# Mutating a minibinder against the 18 kDa Sin3-associated polypeptide

The binder covers a surface made of a charged loop, the strand that follows it, and hydrophobic and polar side chains from nearby strands and loops. The target is the 18 kDa Sin3-associated polypeptide from Euphyllophyta, and the 78-residue binder meets it with two helices and their connecting loop. Every structure and binding outcome here is computed, not measured.

Target sequence: MSDGGKRQGGRALPPPPRGPPPPPPSRPRLEPVDREKTCPLLLRVFTKIGGHHSMEDFAVRGKEPKDEVQIYTWKDATLRELTDLVKEVAPAARRRNAKLSFAFVFPDKNGRFKVQEVGKTLSYGNGRLDDGKALAELGFEIGDYLDVAIV

Starting binder: ESFIKQQLKEFAEQARKTEVNADFMSVFIDWFERSSKKNLKDDPKEAKKAEKYVKLLKKEKKTFKRNSVLELLLKLLQ

Structure prediction before any mutation:
């Protein structure tokens, strides 16, 4: 059985609300994705120094924060891999003592966007904190944004 | 389900659920072309089909309109 996830309709206006959280996985770990056989996904990433963006920053489609970057990756990408990609485009994330907090941004059942923290890494980590946690393992769904607080 | 249909389904879902743009469509097309050459090398009929679809997708990207891309994908998935 493929791990395609339960993908919903498009993100046109207004965006569809996210369904209820998935049950905890019954498996202990995510199987790696064959990246030569699996379509890459688009990840819209927003960064902010000092803390996460608020849900109000995402309330109006098309008025999202300006410091967006687009990353192409796969659902087995870990927070360590994402940290390294963010460091390529965000100088604040390259600071020796920088910490990154990751949050998924998605609409709730009422259509209001939520910013839900899912993990943390160190800019210069060695498998510490949530480095090994993959997007799919953390509950990423197609259409979610990624908000990264650099502290 | 065929490799081609599986990959077009995945891209169509992203096009419906995100604000995909011509840049992402280019990324998909380049990836799809490489992946098809590797995964369909033993299936000449499907390999030619993938080449045809790459050309159709490249043409549609030139004027990129999200709804037109979705319509093309639906036709190719039938």

Each step mutates the template, the best design so far, and is compared with it.

## 1. W31L

W31L is predicted to be detrimental to binding. In helix 2, binder W31 lies against target K37, T38, C39 and P40 and hydrogen-bonds to the backbone of target R35. With leucine, no reliable complex emerges, perhaps because it offers neither a broad ring nor a hydrogen-bond donor. The template stays.

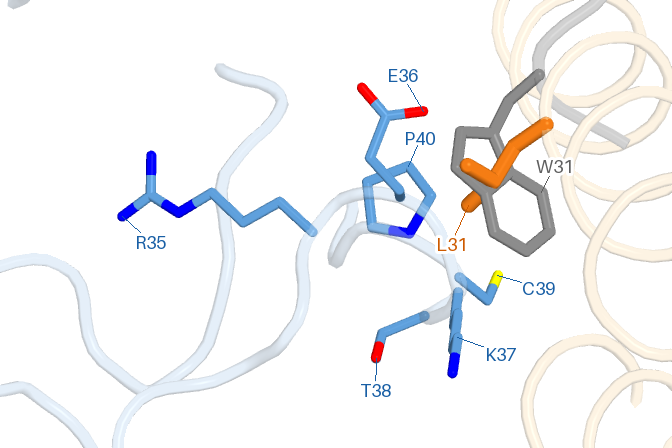
W31L beside target residues R35 to P40, with the old side chain gray, the new one orange and the target blue. In every panel, a dashed line is a polar contact in that particular model; the text goes by what most predictions agree on, which may be fewer bonds.

## 2. N21D and W31Y

Given N21D and W31Y, the variant is expected to roughly equal the template, and is not kept. Tyrosine covers target K37 to P40 as tryptophan does, but bonds to the backbone of T38 instead of R35. Binder loop position 21 only grazes target Q70 either way. Another aromatic ring with a donor thus seems acceptable at 31.

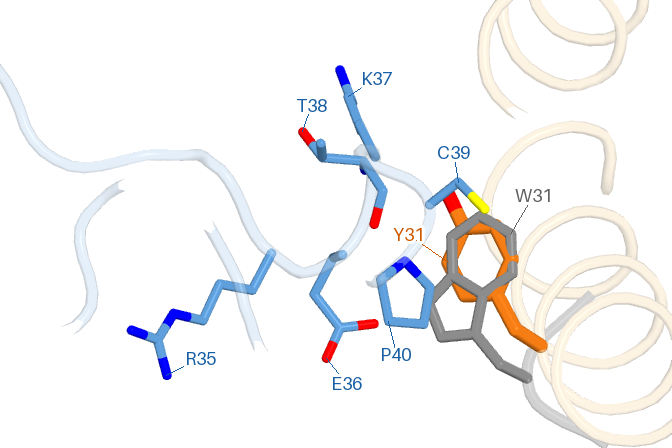
W31Y beside target residues R35 to P40.

## 3. V27L and W31E

For V27L with W31E, predicted binding is much lower, and the pose is uncertain. The mutations alter the binder valine that rests on target Y72 and replace the ring at 31 with a charge. Step 1 makes the lost ring a likely cause, though V27L may contribute. Both are dropped.

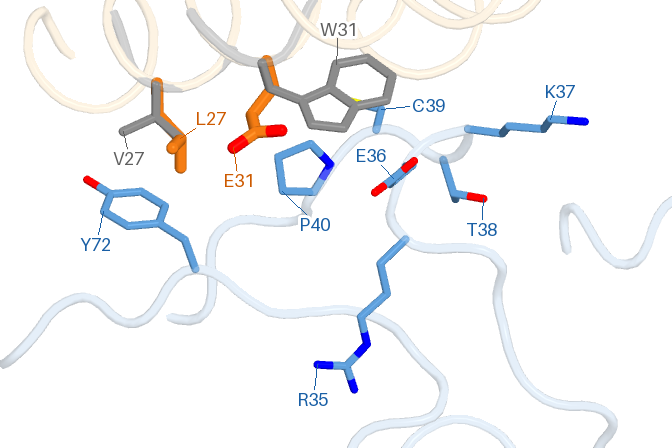
W31E and V27L laid onto the earlier pose, with target R35 to P40 and Y72.

## 4. E19D and S35N

Together, E19D and S35N improve predicted binding and give a new template. In the binder loop, E19 forms a salt bridge with target R44, while the shorter D19 pairs with both R44 and R61, still near the like-charged target E64. In helix 2, N35 rests against target E36, giving up serine's backbone hydrogen bond. The added charge pairing is a plausible cause, but neither mutation is tested alone.

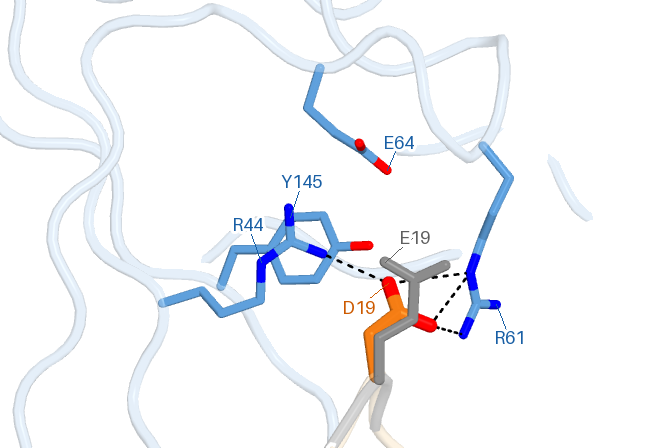
E19D with target R44, R61, E64 and Y145.

## 5. K5E, Q6K and T18S

Given K5E, Q6K and T18S, modelled binding rises, and all are carried forward. In helix 1, Q6 has no stable contact, whereas K6 hydrogen-bonds to target T38 and the backbone of K37. Binder position 5 stays off the interface, and loop residue S18 only brushes target G143. Binder D19 also gains a hydrogen bond to target Y145. The credit cannot be divided among the mutations.

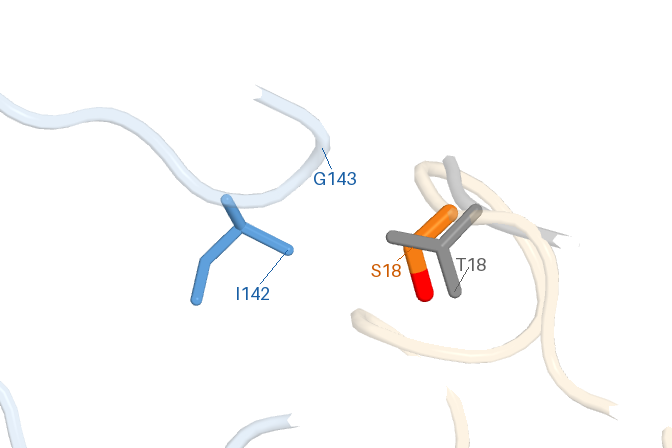
T18S near target I142 and G143.

## 6. D19F

D19F is flagged as a predicted affinity loss and set aside. Phenylalanine still leans on target R44 but gives up the salt bridges to R44 and R61 and the hydrogen bond to Y145. This basic patch appears to want a carboxylate.

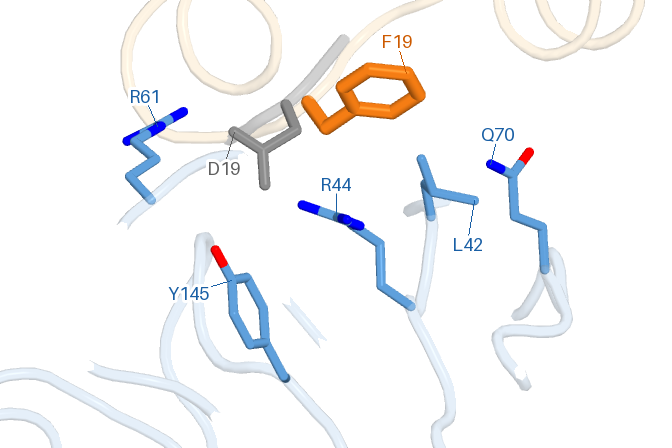
D19F among target L42, R44, R61, Q70 and Y145.

## 7. A12L and D23P

Applied together, A12L and D23P are predicted to be about neutral, so the template stands. Binder position 12 in helix 1 makes no lasting contact, and position 23 in helix 2 only skims target Y72. Elsewhere, binder F11 gains contact with target C39 while K6 loses its bond to target T38.

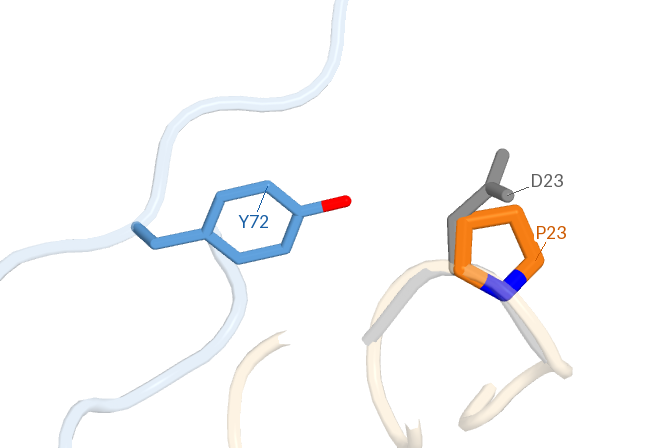
D23P near target Y72, with the old binder laid onto the new pose.

## 8. Q14N and N39Q

Given Q14N and N39Q, the variant is expected to fall short of the template, and is discarded. From helix 1, Q14 hydrogen-bonds to the backbone of target P40 and L42 and touches L41 and I142. The shorter asparagine keeps only the P40 bond. Binder Q39 stays against target K37 but loses asparagine's bond to the backbone of target E36. Amide reach probably matters, though either mutation could be responsible.

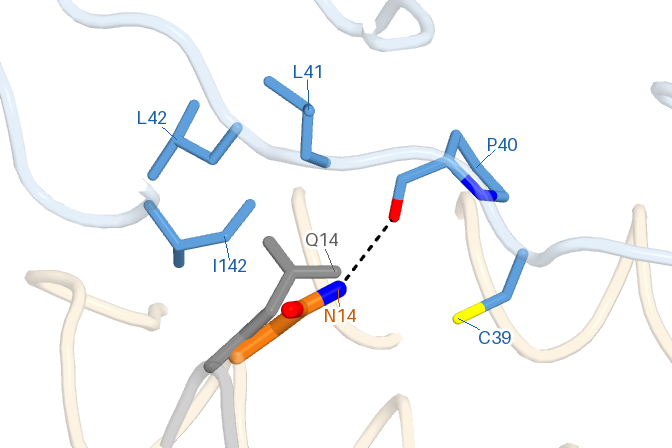
Q14N with target C39 to L42 and I142.

## 9. Q7A

For Q7A, predicted binding is higher, and the variant becomes the template. Binder Q7 hydrogen-bonds to the backbone of target K37 and C39, while alanine hardly reaches C39. In exchange, binder F3, E10 and F11 settle against target K37, T38 and C39, respectively. Removing glutamine may let helix 1 seat better, outweighing the lost bonds.

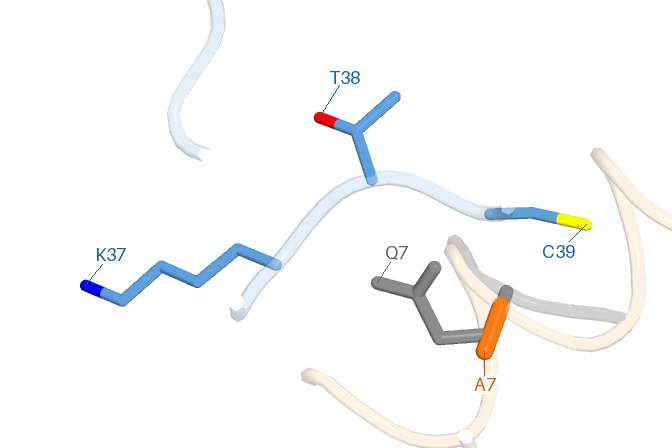
Q7A beside target K37, T38 and C39.

## 10. D23P and L70I

D23P with L70I has little effect on predicted binding, and neither is retained. Binder P23 again only grazes target Y72, and binder position 70, in helix 4, has no persistent target contact.

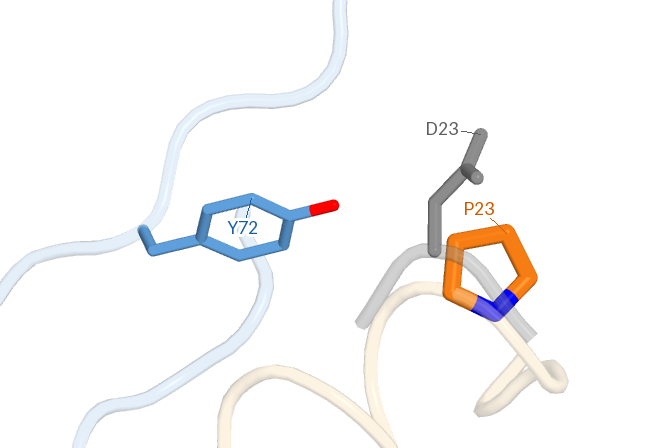
D23P near target Y72.

## 11. V27F and N35H

Given V27F and N35H, modelled binding drops sharply, so the template stays. Locally, contacts grow: binder F27 reaches target P40 as well as Y72, and H35 adds hydrogen bonds to target E36. However, binder W31 loses its bond to target R35, and binder E10 and Q14 come away from target T38 and I142. One or both larger side chains may disturb the fit.

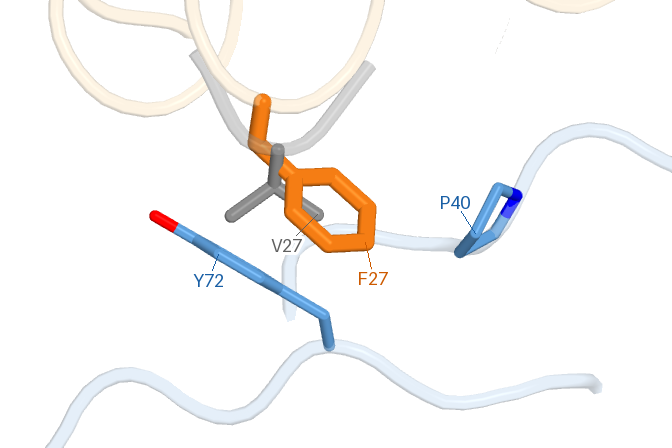
V27F with target P40 and Y72.

## 12. E13K and F24L

E13K with F24L is flagged as a large predicted affinity loss and rejected. Binder position 13 touches target I142 with either residue. In helix 2, F24 fits against target P40, L41, L42 and Y72, but leucine reaches only L42 and Y72. Binder F11, D19 and N21 also lose packing on target C39, packing on R44 and a hydrogen bond to Q70, respectively. The contacts point toward F24L, though this pair does not isolate it.

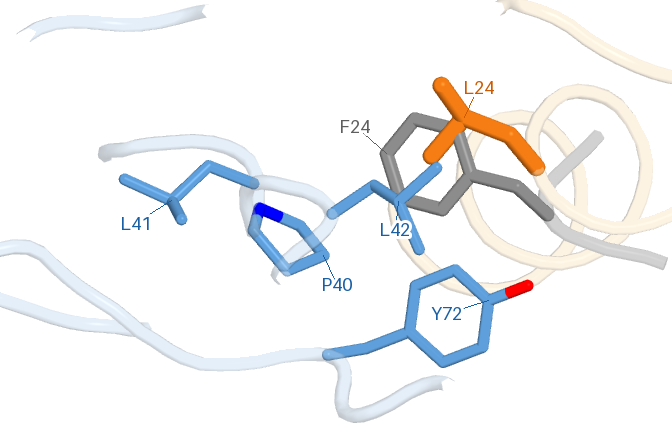
F24L with target P40, L41, L42 and Y72.

## 13. R16I and V54I

Applied to the template, R16I and V54I are predicted to be about neutral and are not adopted. Neither binder position, in helices 1 and 3 respectively, engages the target consistently before or after.

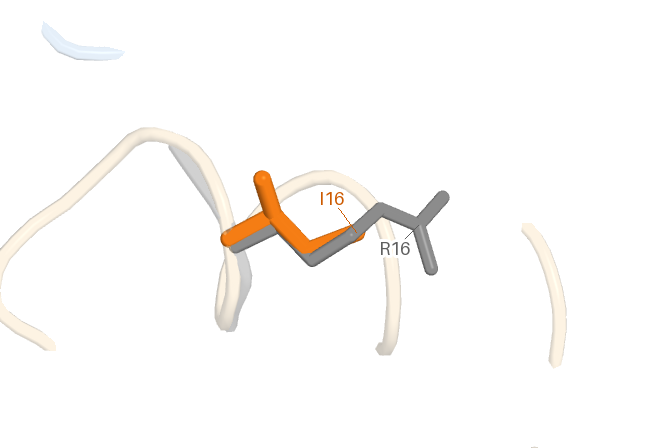
R16I, with no target residue close enough to draw.

## 14. A7I and S18A

Given A7I and S18A, the variant is expected to roughly match the template, which stays. Binder I7 rests on target T38, while K6 loses its hydrogen bond to that residue, possibly an even trade. Binder A18 remains marginal, near target I142 and G143. Position 7 apparently need not be tiny.

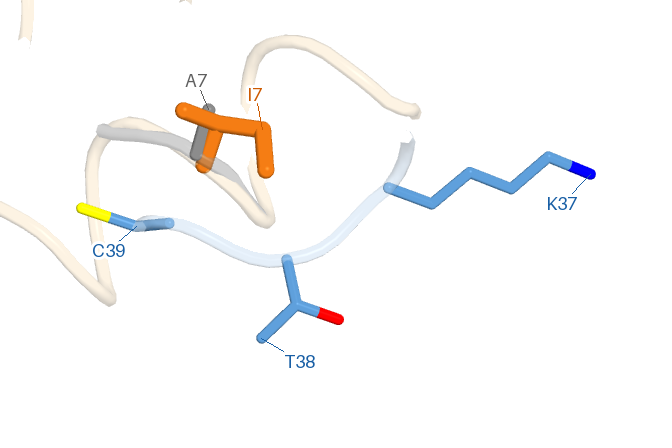
A7I beside target K37, T38 and C39, with the old binder laid onto the new pose.

## 15. N21A

For N21A, predicted binding is lower, and asparagine is kept. In this template, binder N21 hydrogen-bonds to target Q70, which alanine cannot do. With aspartate tolerated in step 2, a polar side chain seems useful in this loop.

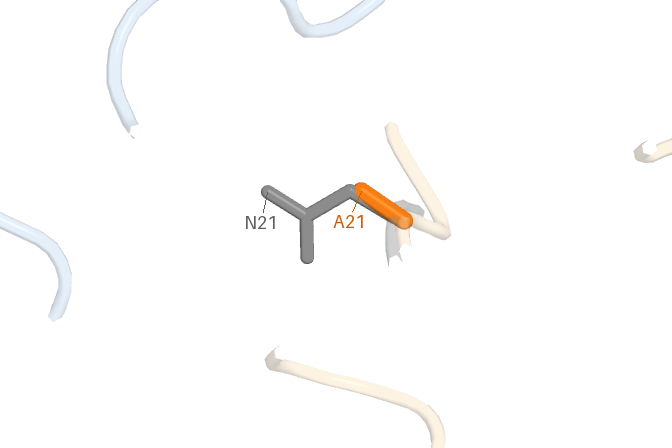
N21A, with the old binder laid onto the new pose and no target residue close enough to draw.

## 16. F24I

F24I greatly weakens predicted binding and is dropped. Like leucine, isoleucine keeps target L42 and Y72 but misses P40 and L41, with the same losses at binder F11, D19 and N21. Made alone, this mutation suggests that hydrophobicity cannot replace the phenyl ring's shape.

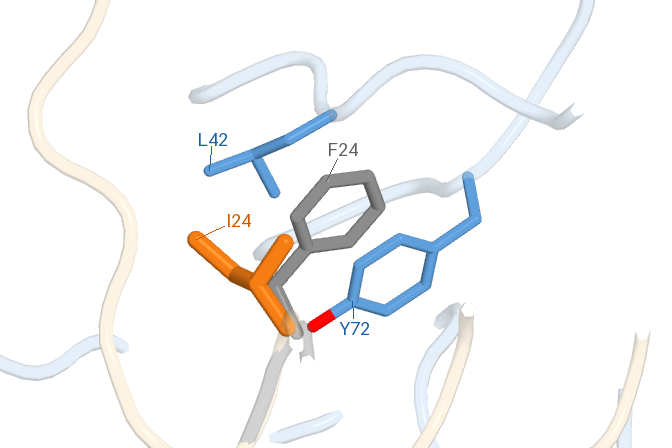
F24I with target L42 and Y72, the old binder laid onto the new pose.

## 17. F24W

Given F24W, modelled binding drops, though less steeply, and phenylalanine stays. Tryptophan also misses target P40 and L41 and costs the same contacts at binder F11, D19 and N21, while D19 sits near the acidic target E64. The larger ring probably cannot seat as phenylalanine does.

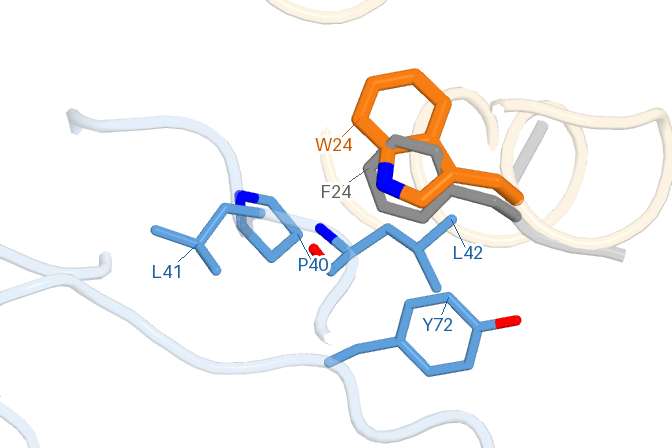
F24W with target P40, L41, L42 and Y72.

## 18. Q14F

Q14F is flagged as a predicted affinity loss and left behind. The ring covers target C39, P40, L41 and I142 but cannot make glutamine's backbone hydrogen bonds. Binder F11, E13 and N21 also lose their contacts with target C39, I142 and Q70. Nonpolar contact seems a poor substitute for bonding to this strand.

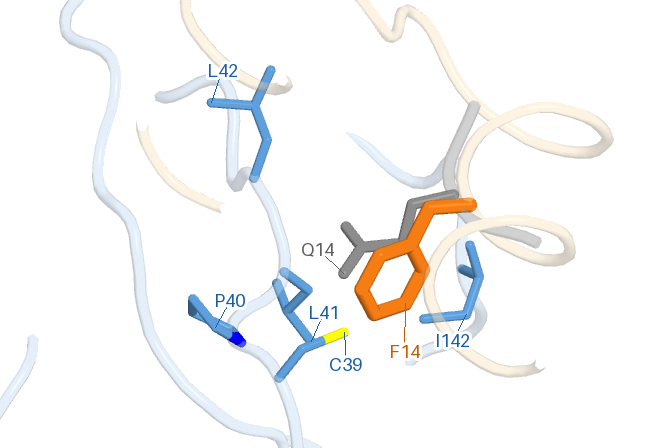
Q14F with target C39 to L42 and I142.

## 19. D19Y

D19Y is predicted to be detrimental to binding and is not kept. Tyrosine lies against target L42 and R44, but its hydroxyl restores neither the salt bridges nor the bond to target Y145. As in step 6, the missing negative charge is the likely cost.

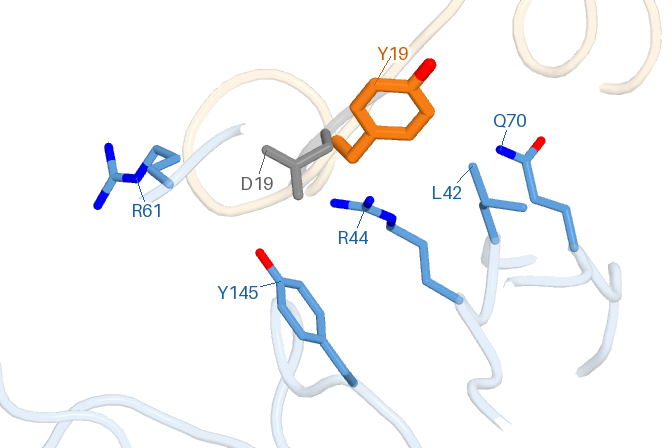
D19Y among target L42, R44, R61, Q70 and Y145.

## The final design

The best design is the template from step 9, carrying K5E, Q6K, Q7A, T18S, E19D and S35N. Its interface is confidently modelled, and it is predicted to bind far better than the start.

Final binder: ESFIEKALKEFAEQARKSDVNADFMSVFIDWFERNSKKNLKDDPKEAKKAEKYVKLLKKEKKTFKRNSVLELLLKLLQ

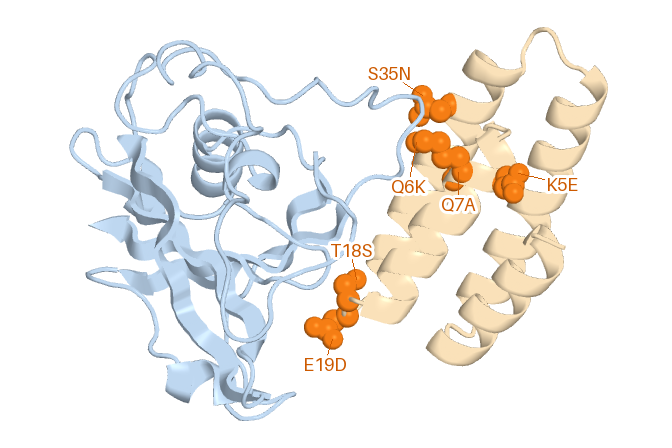
The final complex, with the target pale blue, the binder pale orange and the mutated side chains as orange spheres.

## What this target wants

The predictions favor two aromatic anchors on the binder: phenylalanine at 24, against target P40, L41, L42 and Y72, and tryptophan or possibly tyrosine at 31, across target K37 to P40. Around them, they favor glutamine at 14 for the backbone of target P40 and L42, aspartate at 19 for target R44, R61 and Y145, and a polar residue at 21 for target Q70. Along the target's E36 to C39 loop, the best model uses binder K6, N35 and N39, with alanine preferred to glutamine at 7.

The predictions disfavor aliphatic residues or tryptophan at binder position 24, losing the ring at 31, aromatics at 14 or 19, and enlarging 27 and 35 together. The mutations tried at 12, 16, 23, 54 and 70, which make little or no target contact, bring no expected gain.